The target is an ArnR1-like winged helix-turn-helix domain-containing protein from Thermoproteota.

Target sequence: MDGMPSRRRSRARIVYEILSTLSREGSMPPTRLSYVARMPYDRFAPLLEQLAEKGLVEMYEENGRRRVRITREGLKALRELSAALQVLQKLGLDEY

Starting minibinder sequence: PSPDERTYERLAAELVGEVGEFIDLVKAGKLSSEYLNEQMDKSVPRAYRLTRKNLKPDNADRLHKMFVEAIQAFKVFLRAIQ

This is the structural model for those sequences.
């Protein structure tokens, strides 16, 4: 028996991990960030674009290389999401 | 435990279960975010009345605060998964 499939992370958990990593490490290339997110790049890129459209991250070029960094609004969203996930976890509602 | 504490535990299980039902409905994809937000907004004053009717003031306040925090956390979660 090959065992049960891995439980998928919620989109909220994935967003938390992306923002948390950028908050900790500053900026990084989008390809490295996709490894952090544990997503194939073709699934990751639309998510990154949505985060940028919401103003939570900023994509820019430095010496012809693309980089991503968290914005002030992204830091605010990270704090709110972290607190929300902790509440849900404390109540046994954290399967997302 | 006192009768008030037993009532607290029973009502807490009901209110946490209500949040769990909202989460299950989101996972099933059967209801709009707008409808879910409306139902959650109605749940808060209902929970307030329920806790005041059935518990002494300190426990009523504590339980209502817990439920409001759970609802707000779930609303943040909903926004993040859109």
């Amino acid at each position: 028996m090959d065992g049960m499939p891995s439980r998928r992370r919620s989109r909220a958990r994935i967003v938390y991990e992306i923002l948390s990593t950028l908050s900790r490490e500053g900026s990084m290339p989008p390809t490295r960030l996709s490894y952090v997110a544990r997503m194939p790049y073709d699934r990751f890129a639309p998510l990154l674009e949505q985060l940028a459209e919401k103003g939570l991250v900023e994509m820019y070029e430095e010496n012809g290389r693309r980089r991503v960094r968290i914005t002030r609004e992204g830091l605010k969203a990270l704090r709110e999401l972290s607190a929300a996930l902790q509440v849900l976890q404390k109540l046994g509602l954290d399967e997302y | 435990p006192s009768p008030d504490e037993r009532t607290y535990e029973r009502l807490a299980a009901e209110l946490v279960g209500e949040v769990g039902e909202f989460i299950d409905l989101v996972k099933a994809g059967k209801l709009s975010s707008e409808y879910l937000n409306e139902q959650m907004d109605k749940s808060v004053p209902r929970a307030y009345r329920l806790t005041r009717k059935n518990l002494k003031p300190d426990n009523a306040d504590r339980l209502h605060k817990m439920f409001v925090e759970a609802i707000q956390a779930f609303k943040v979660f909903l926004r993040a998964i859109q």

Every structure and outcome here is a computational prediction, and none has been tested in the lab.

## A70H

What happens when A70, in the binder's third helix, becomes a larger, more polar histidine? A70H is a poorer predicted binder than the starting design, which stays the reference, meaning the best design so far. Neither can be placed reliably on the target, so contacts cannot explain the difference.

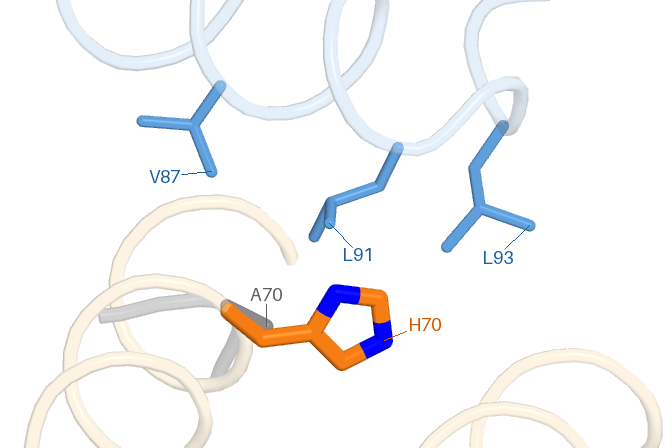
Binder mutation A70H, with the old side chain in gray, the new one in orange and target residues V87, L91 and L93 in blue. The close-ups each come from a single predicted structure, whose polar contacts are dashed; the text follows the consensus of the predictions, so the two can differ.

## G20M

How does the first helix take a long methionine in place of glycine? The modelled interface deteriorates with G20M. The mutation adds a hydrophobic side chain where there was none, but the binding mode is too uncertain to say what it meets.

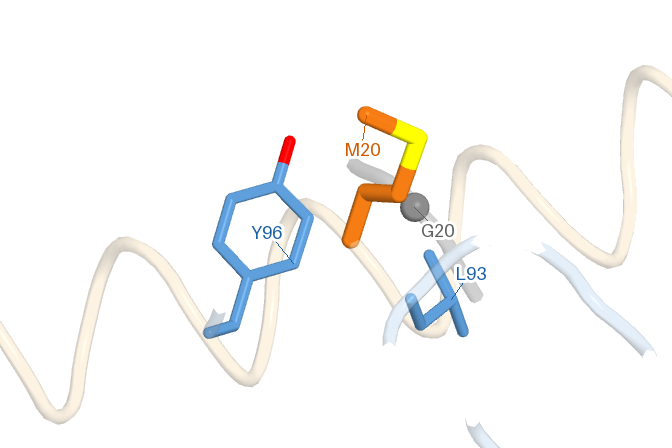
G20M beside target residues L93 and Y96.

## V76D

What about a negative charge on the third helix? V76D gives a poorer predicted binder, again without a dependable pose. Aspartate is costly to bury and is a weak helix former, though either explanation is a guess here.

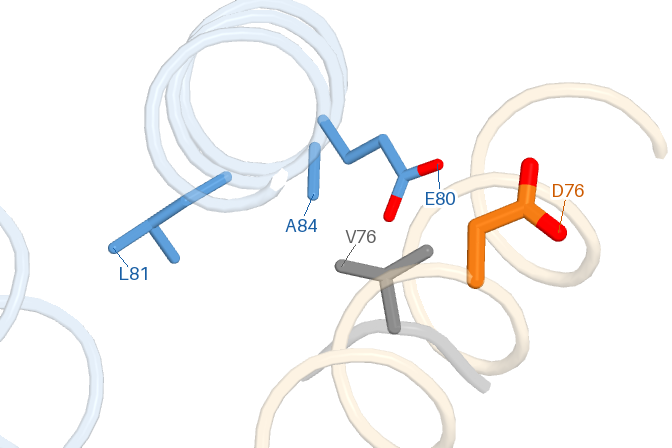
V76D with the target's E80, L81 and A84.

## I23V

Does trimming one carbon from I23, in the first helix, matter? With I23V, predicted binding is about the same, and the reference stands. Both side chains are branched and hydrophobic, and neither design settles clearly on the target.

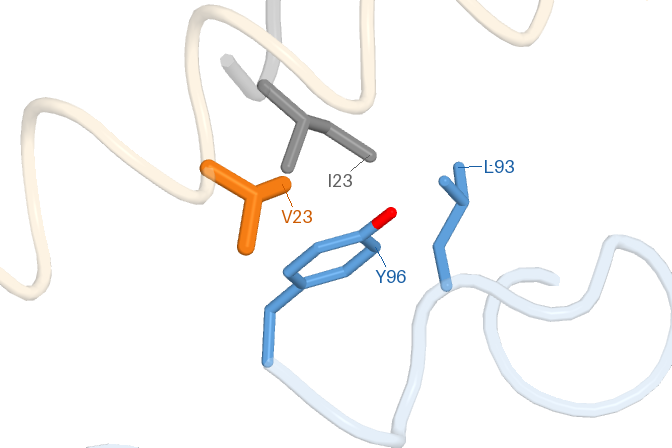
I23V shown with target residues L93 and Y96.

## A73I

How does a bulkier side chain fare at position 73 of the third helix? A73I makes the modelled interface deteriorate. Isoleucine may need more room than is available, but there are no trustworthy contacts to check that against.

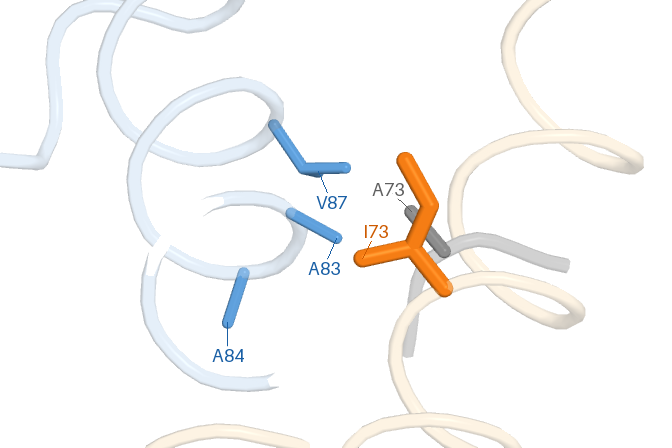
A73I with target residues A83, A84 and V87, the old binder superimposed on the new pose.

## F77L

What if F77, one helical turn further on, trades its aromatic ring for leucine? F77L is a far better predicted binder and becomes the reference. Where the starting design has no well-defined placement, this mutant nestles L77 against the target's A12, L81, A84, L85 and L88. These helical residues form a hydrophobic patch, whose shape probably suits leucine better than a larger, rigid ring.

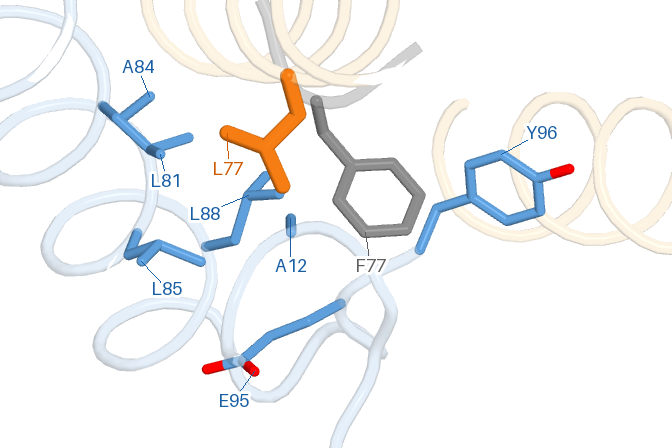
F77L among target residues A12, L81, A84, L85 and L88.

## V16L

With L77 in place, what does lengthening V16 in the first helix do? V16L leaves predicted binding essentially unchanged and is not kept. Valine touches the target's L93, and leucine reaches L91 as well. Elsewhere, binder E69 gains a salt bridge to target K90 while binder I23 loses target L93, so gains and losses may cancel.

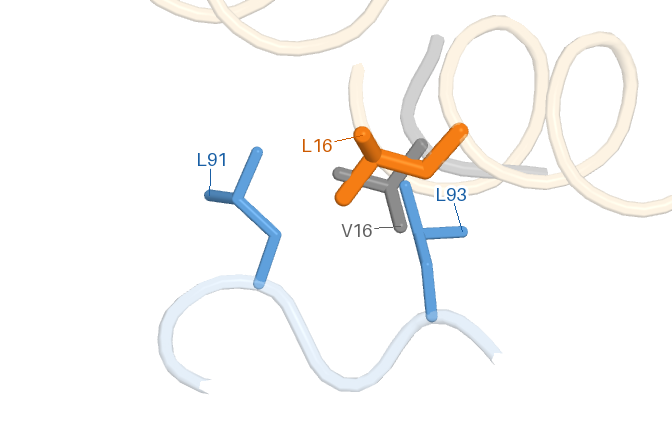
V16L next to the target's L91 and L93.

## I23E

How does position 23 respond to a charged glutamate? The modelled interface deteriorates under I23E. Isoleucine rests against the target's L93 and D94, whereas glutamate only grazes S10 and D94. Binder V26 also loses target Y96, binder K27 its salt bridge to target D94, and binder I81 its backbone hydrogen bond to target R11. Replacing hydrophobic packing with an acid near another acid is a plausible cause.

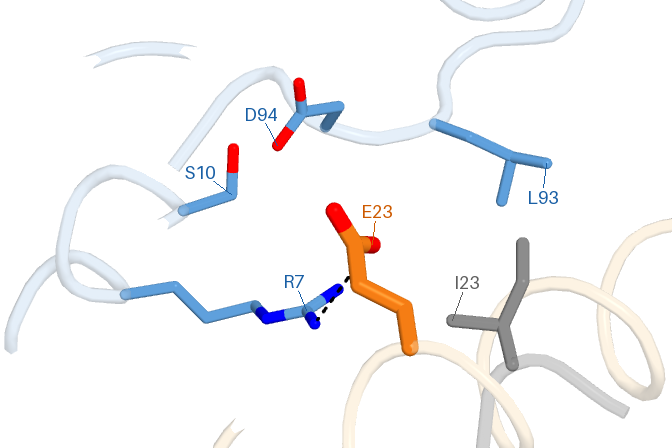
I23E with target residues R7, S10, L93 and D94.

## V19A

What comes of shrinking V19, also in the first helix, to alanine? V19A is a far poorer predicted binder. Valine leans on the target's loop residue L93, which alanine scarcely reaches. Binder I23 loses target D94, and binder K27 loses both D94 and Y96, although binder F74 gains target L88. Valine seems to help hold this helix against the target's tail.

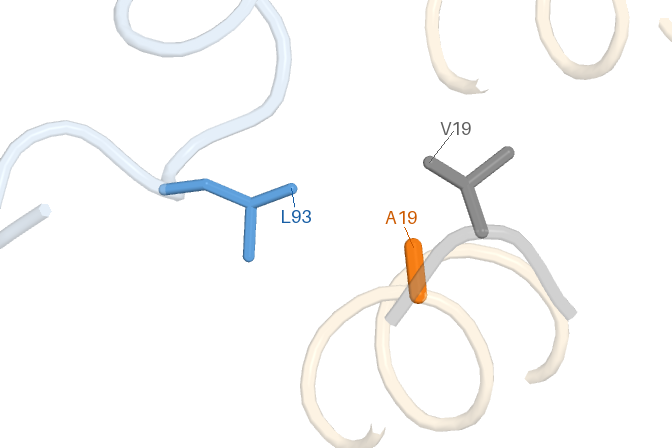
V19A beside target residue L93.

## A80I

What if A80, near the end of the third helix, grows into isoleucine? The modelled interface improves greatly, and A80I joins F77L in the reference. Alanine offers a backbone hydrogen bond to the target's K54, while isoleucine instead presses against the target's A77 and L81. Binder F74 also picks up target L88. The added hydrophobic burial apparently outweighs losses along the first helix, where I23 and K27 let go of target D94, and V26 of target Y96.

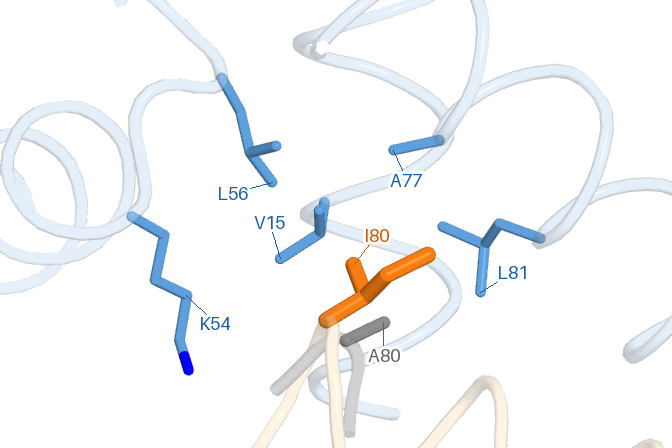
A80I among the target's V15, K54, L56, A77 and L81.

## F74V

How does a compact valine compare with F74 in the third helix? F74V is a better predicted binder and is carried forward. Phenylalanine lies against the target's L88, which valine only brushes, but binder I23 now reaches that leucine. Removing the ring may let the first helix settle more closely on the target.

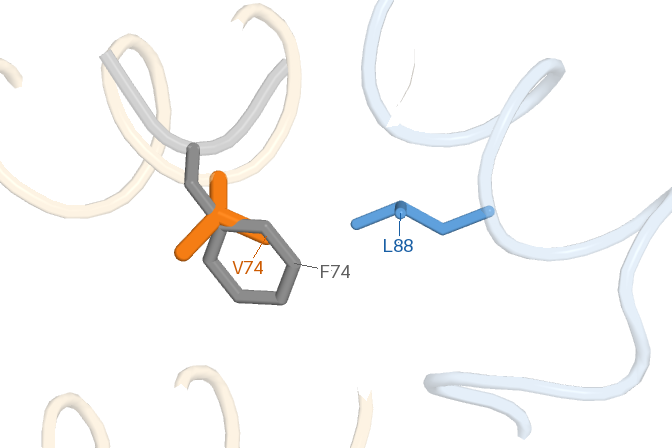
F74V with target residue L88.

## A73V

What does a modest enlargement at position 73 do to this reference? With A73V, the modelled interface deteriorates. Valine meets the same target residues as alanine: A84, V87 and L88. Binder E69 gains target V87 and K90, and binder I81 gains target L81, but binder L77 loses target L88. The extra bulk may wedge the helices apart where they need to be close.

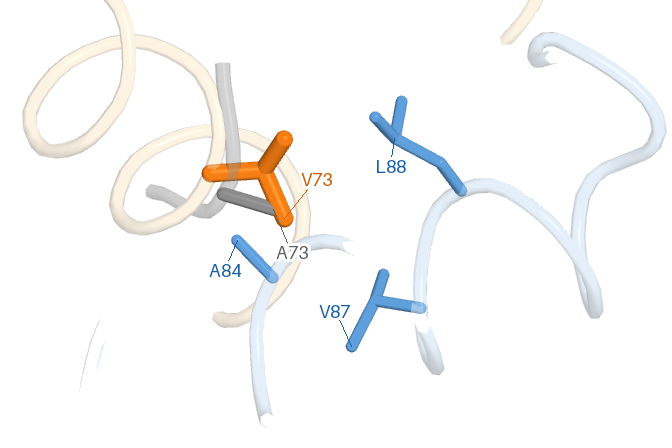
A73V facing the target's A84, V87 and L88.

## I23V in a new setting

Does I23V behave differently now that the third helix has changed? Predicted binding again holds level, so isoleucine stays. Of isoleucine's two target partners, L88 and L93, valine keeps only L88. A slightly smaller hydrophobic side chain appears sufficient here.

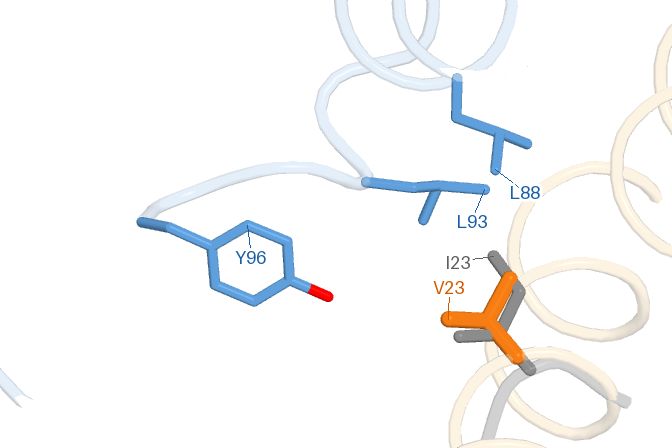
I23V with target residues L88, L93 and Y96.

## V16L in a new setting

And how does V16L fare on the current reference? It is neither a better nor a poorer predicted binder, and valine is retained. Leucine exchanges the target's L93 for L91, and binder E69 gains target V87. One hydrophobic contact seems about as useful as the other.

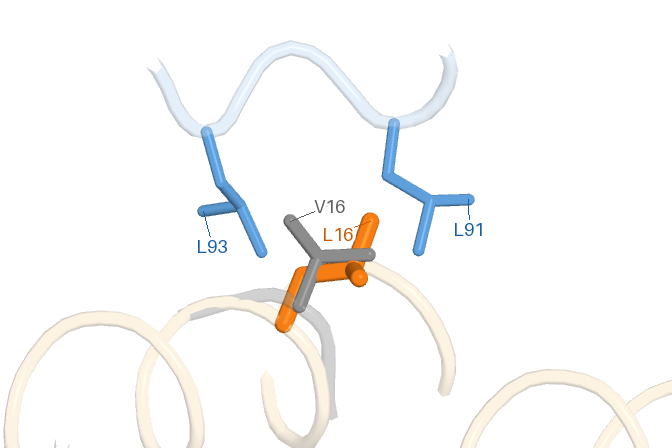
V16L alongside target residues L91 and L93.

## A73Y

What happens with an aromatic tyrosine at position 73? The modelled interface deteriorates sharply with A73Y. Tyrosine keeps alanine's contacts with the target's A84 and V87 but swaps L88 for A83, and binder Q82 loses its backbone hydrogen bond to target Q50. The ring probably cannot fit where the methyl group sits.

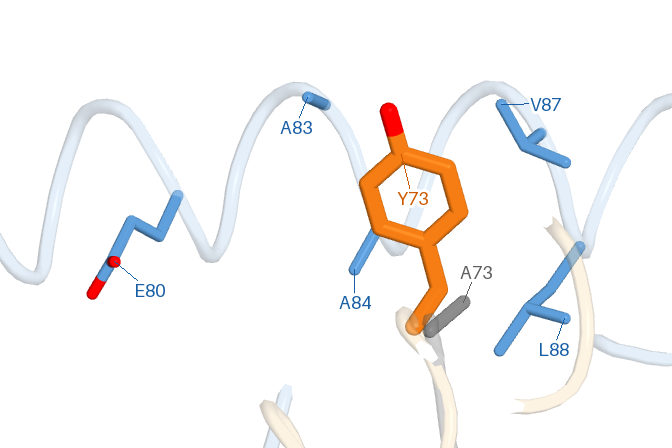
A73Y with the target's E80, A83, A84, V87 and L88.

## E9R

Does reversing a charge early in the first helix have an effect? E9R makes little difference to the modelled interface and is not adopted. Neither glutamate nor arginine makes a consistent contact with the target, which likely explains the indifference.

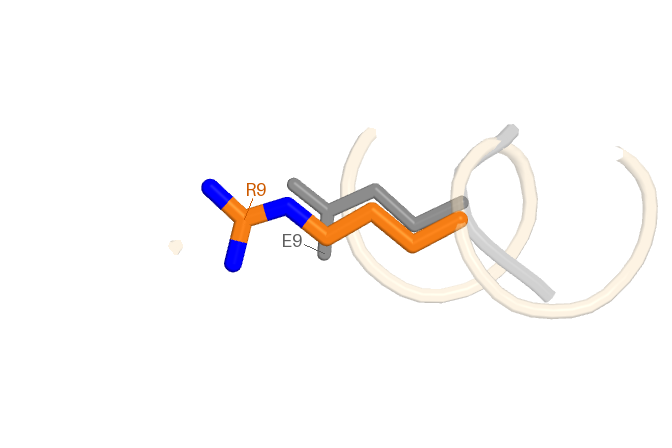
E9R, with no target residue near enough to be drawn.

## A73W

How does tryptophan, the largest side chain, do at position 73? A73W yields a far poorer predicted binder. It touches the target's E80 and A83 as well as A84 and V87, but gives up alanine's contact with L88. Binder V76 also loses target A84, suggesting that the bulky rings disrupt the neighboring packing.

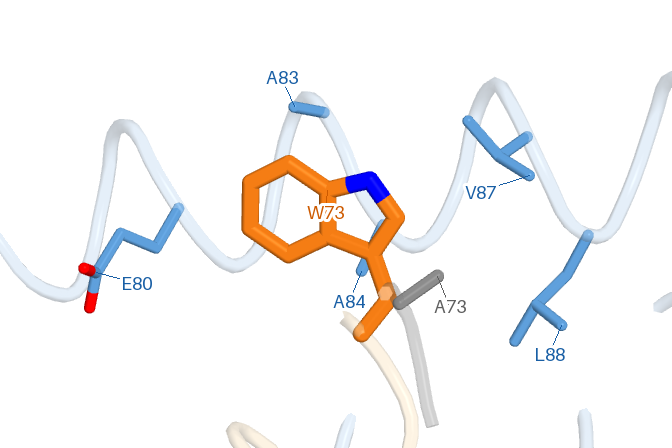
A73W beside target residues E80, A83, A84, V87 and L88.

## D24G

What if D24, in the first helix, loses its side chain altogether? The modelled interface is much the same with D24G, and the reference keeps aspartate. That side chain only skims the target's Y96, and glycine has no regular partner, so there seems little to lose.

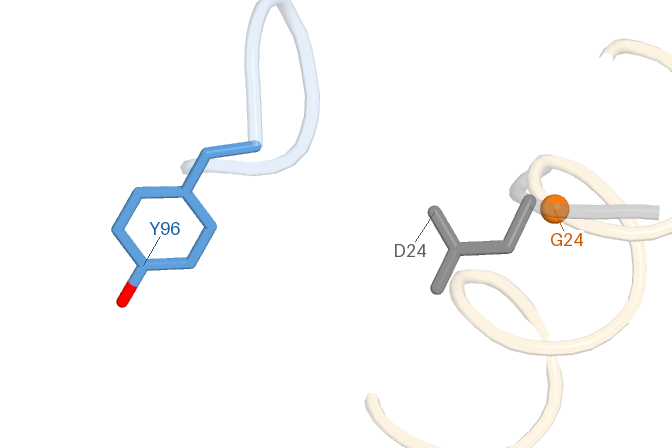
D24G with target residue Y96.

## K27E

What does a charge reversal do further along that helix, at K27? The modelled interface improves, and K27E enters the reference. Lysine lies against the target's Y96. Glutamate instead contacts the target's S10 and R11 and hydrogen bonds to the backbone of R11 and A12. These two residues begin a helix, where exposed backbone NH groups tend to welcome a negative charge, a likely reason for the gain. Binder E69 also gains target V87, and binder L77 gains target A12.

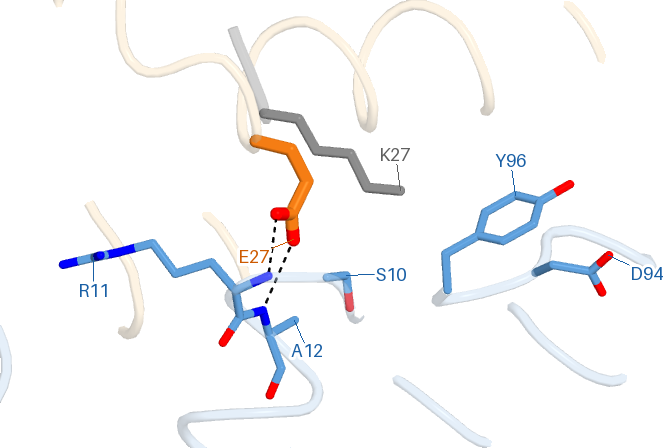
K27E among the target's S10, R11, A12, D94 and Y96.

## The resulting design

The best design of the series is K27E+F74V+F77L+A80I, a far better predicted binder than the start, with a confidently modelled interface.

Its sequence: PSPDERTYERLAAELVGEVGEFIDLVEAGKLSSEYLNEQMDKSVPRAYRLTRKNLKPDNADRLHKMFVEAIQAVKVLLRIIQ

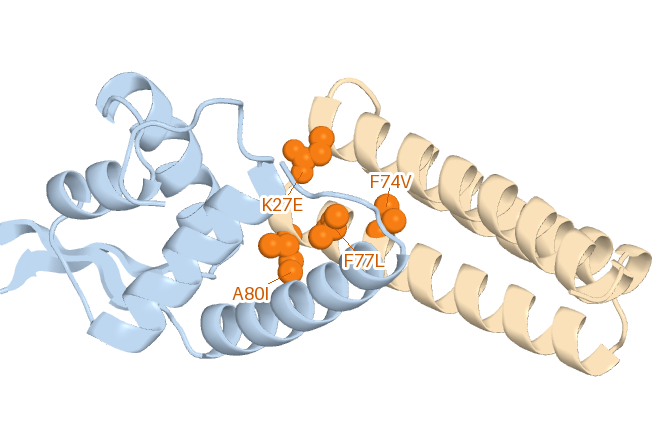
The whole final complex, with the target in pale blue, the binder in pale orange and the side chains that differ from the start as orange spheres.

## What this target wants

The predictions favor a binder helix that lays well-sized aliphatic side chains along the target's hydrophobic helical face. Binder L77 meets target A12 and L88, and binder I80 covers target A77 and L81. Size matters in both directions, since leucine is far preferable to phenylalanine at 77, and isoleucine to alanine at 80. Position 73, facing target A84, V87 and L88, does best as alanine: every larger replacement tried fares worse, the aromatic ones much worse. Valine is favored over phenylalanine at 74 and, on evidence from an uncertain pose, over aspartate at 76. Binder M66 and I81 extend the hydrophobic strip to target L91 and V15, respectively.

On the binder's first helix, the predictions favor hydrophobic residues at 16, 19 and 23, gathered around target L93. Leucine at 16 and valine at 23 are tolerated, while alanine at 19 and glutamate at 23 are best avoided. Methionine at 20 and histidine at 70 also fare worse in the starting design, for unclear reasons.

Polar contacts frame this core. Binder R79 forms a salt bridge with target E80, and backbone hydrogen bonds link the binder's last few residues to target R11, Q50 and K54. At binder position 27, the predictions favor glutamate over lysine, placed to accept hydrogen bonds from the backbone of the target's R11 and A12.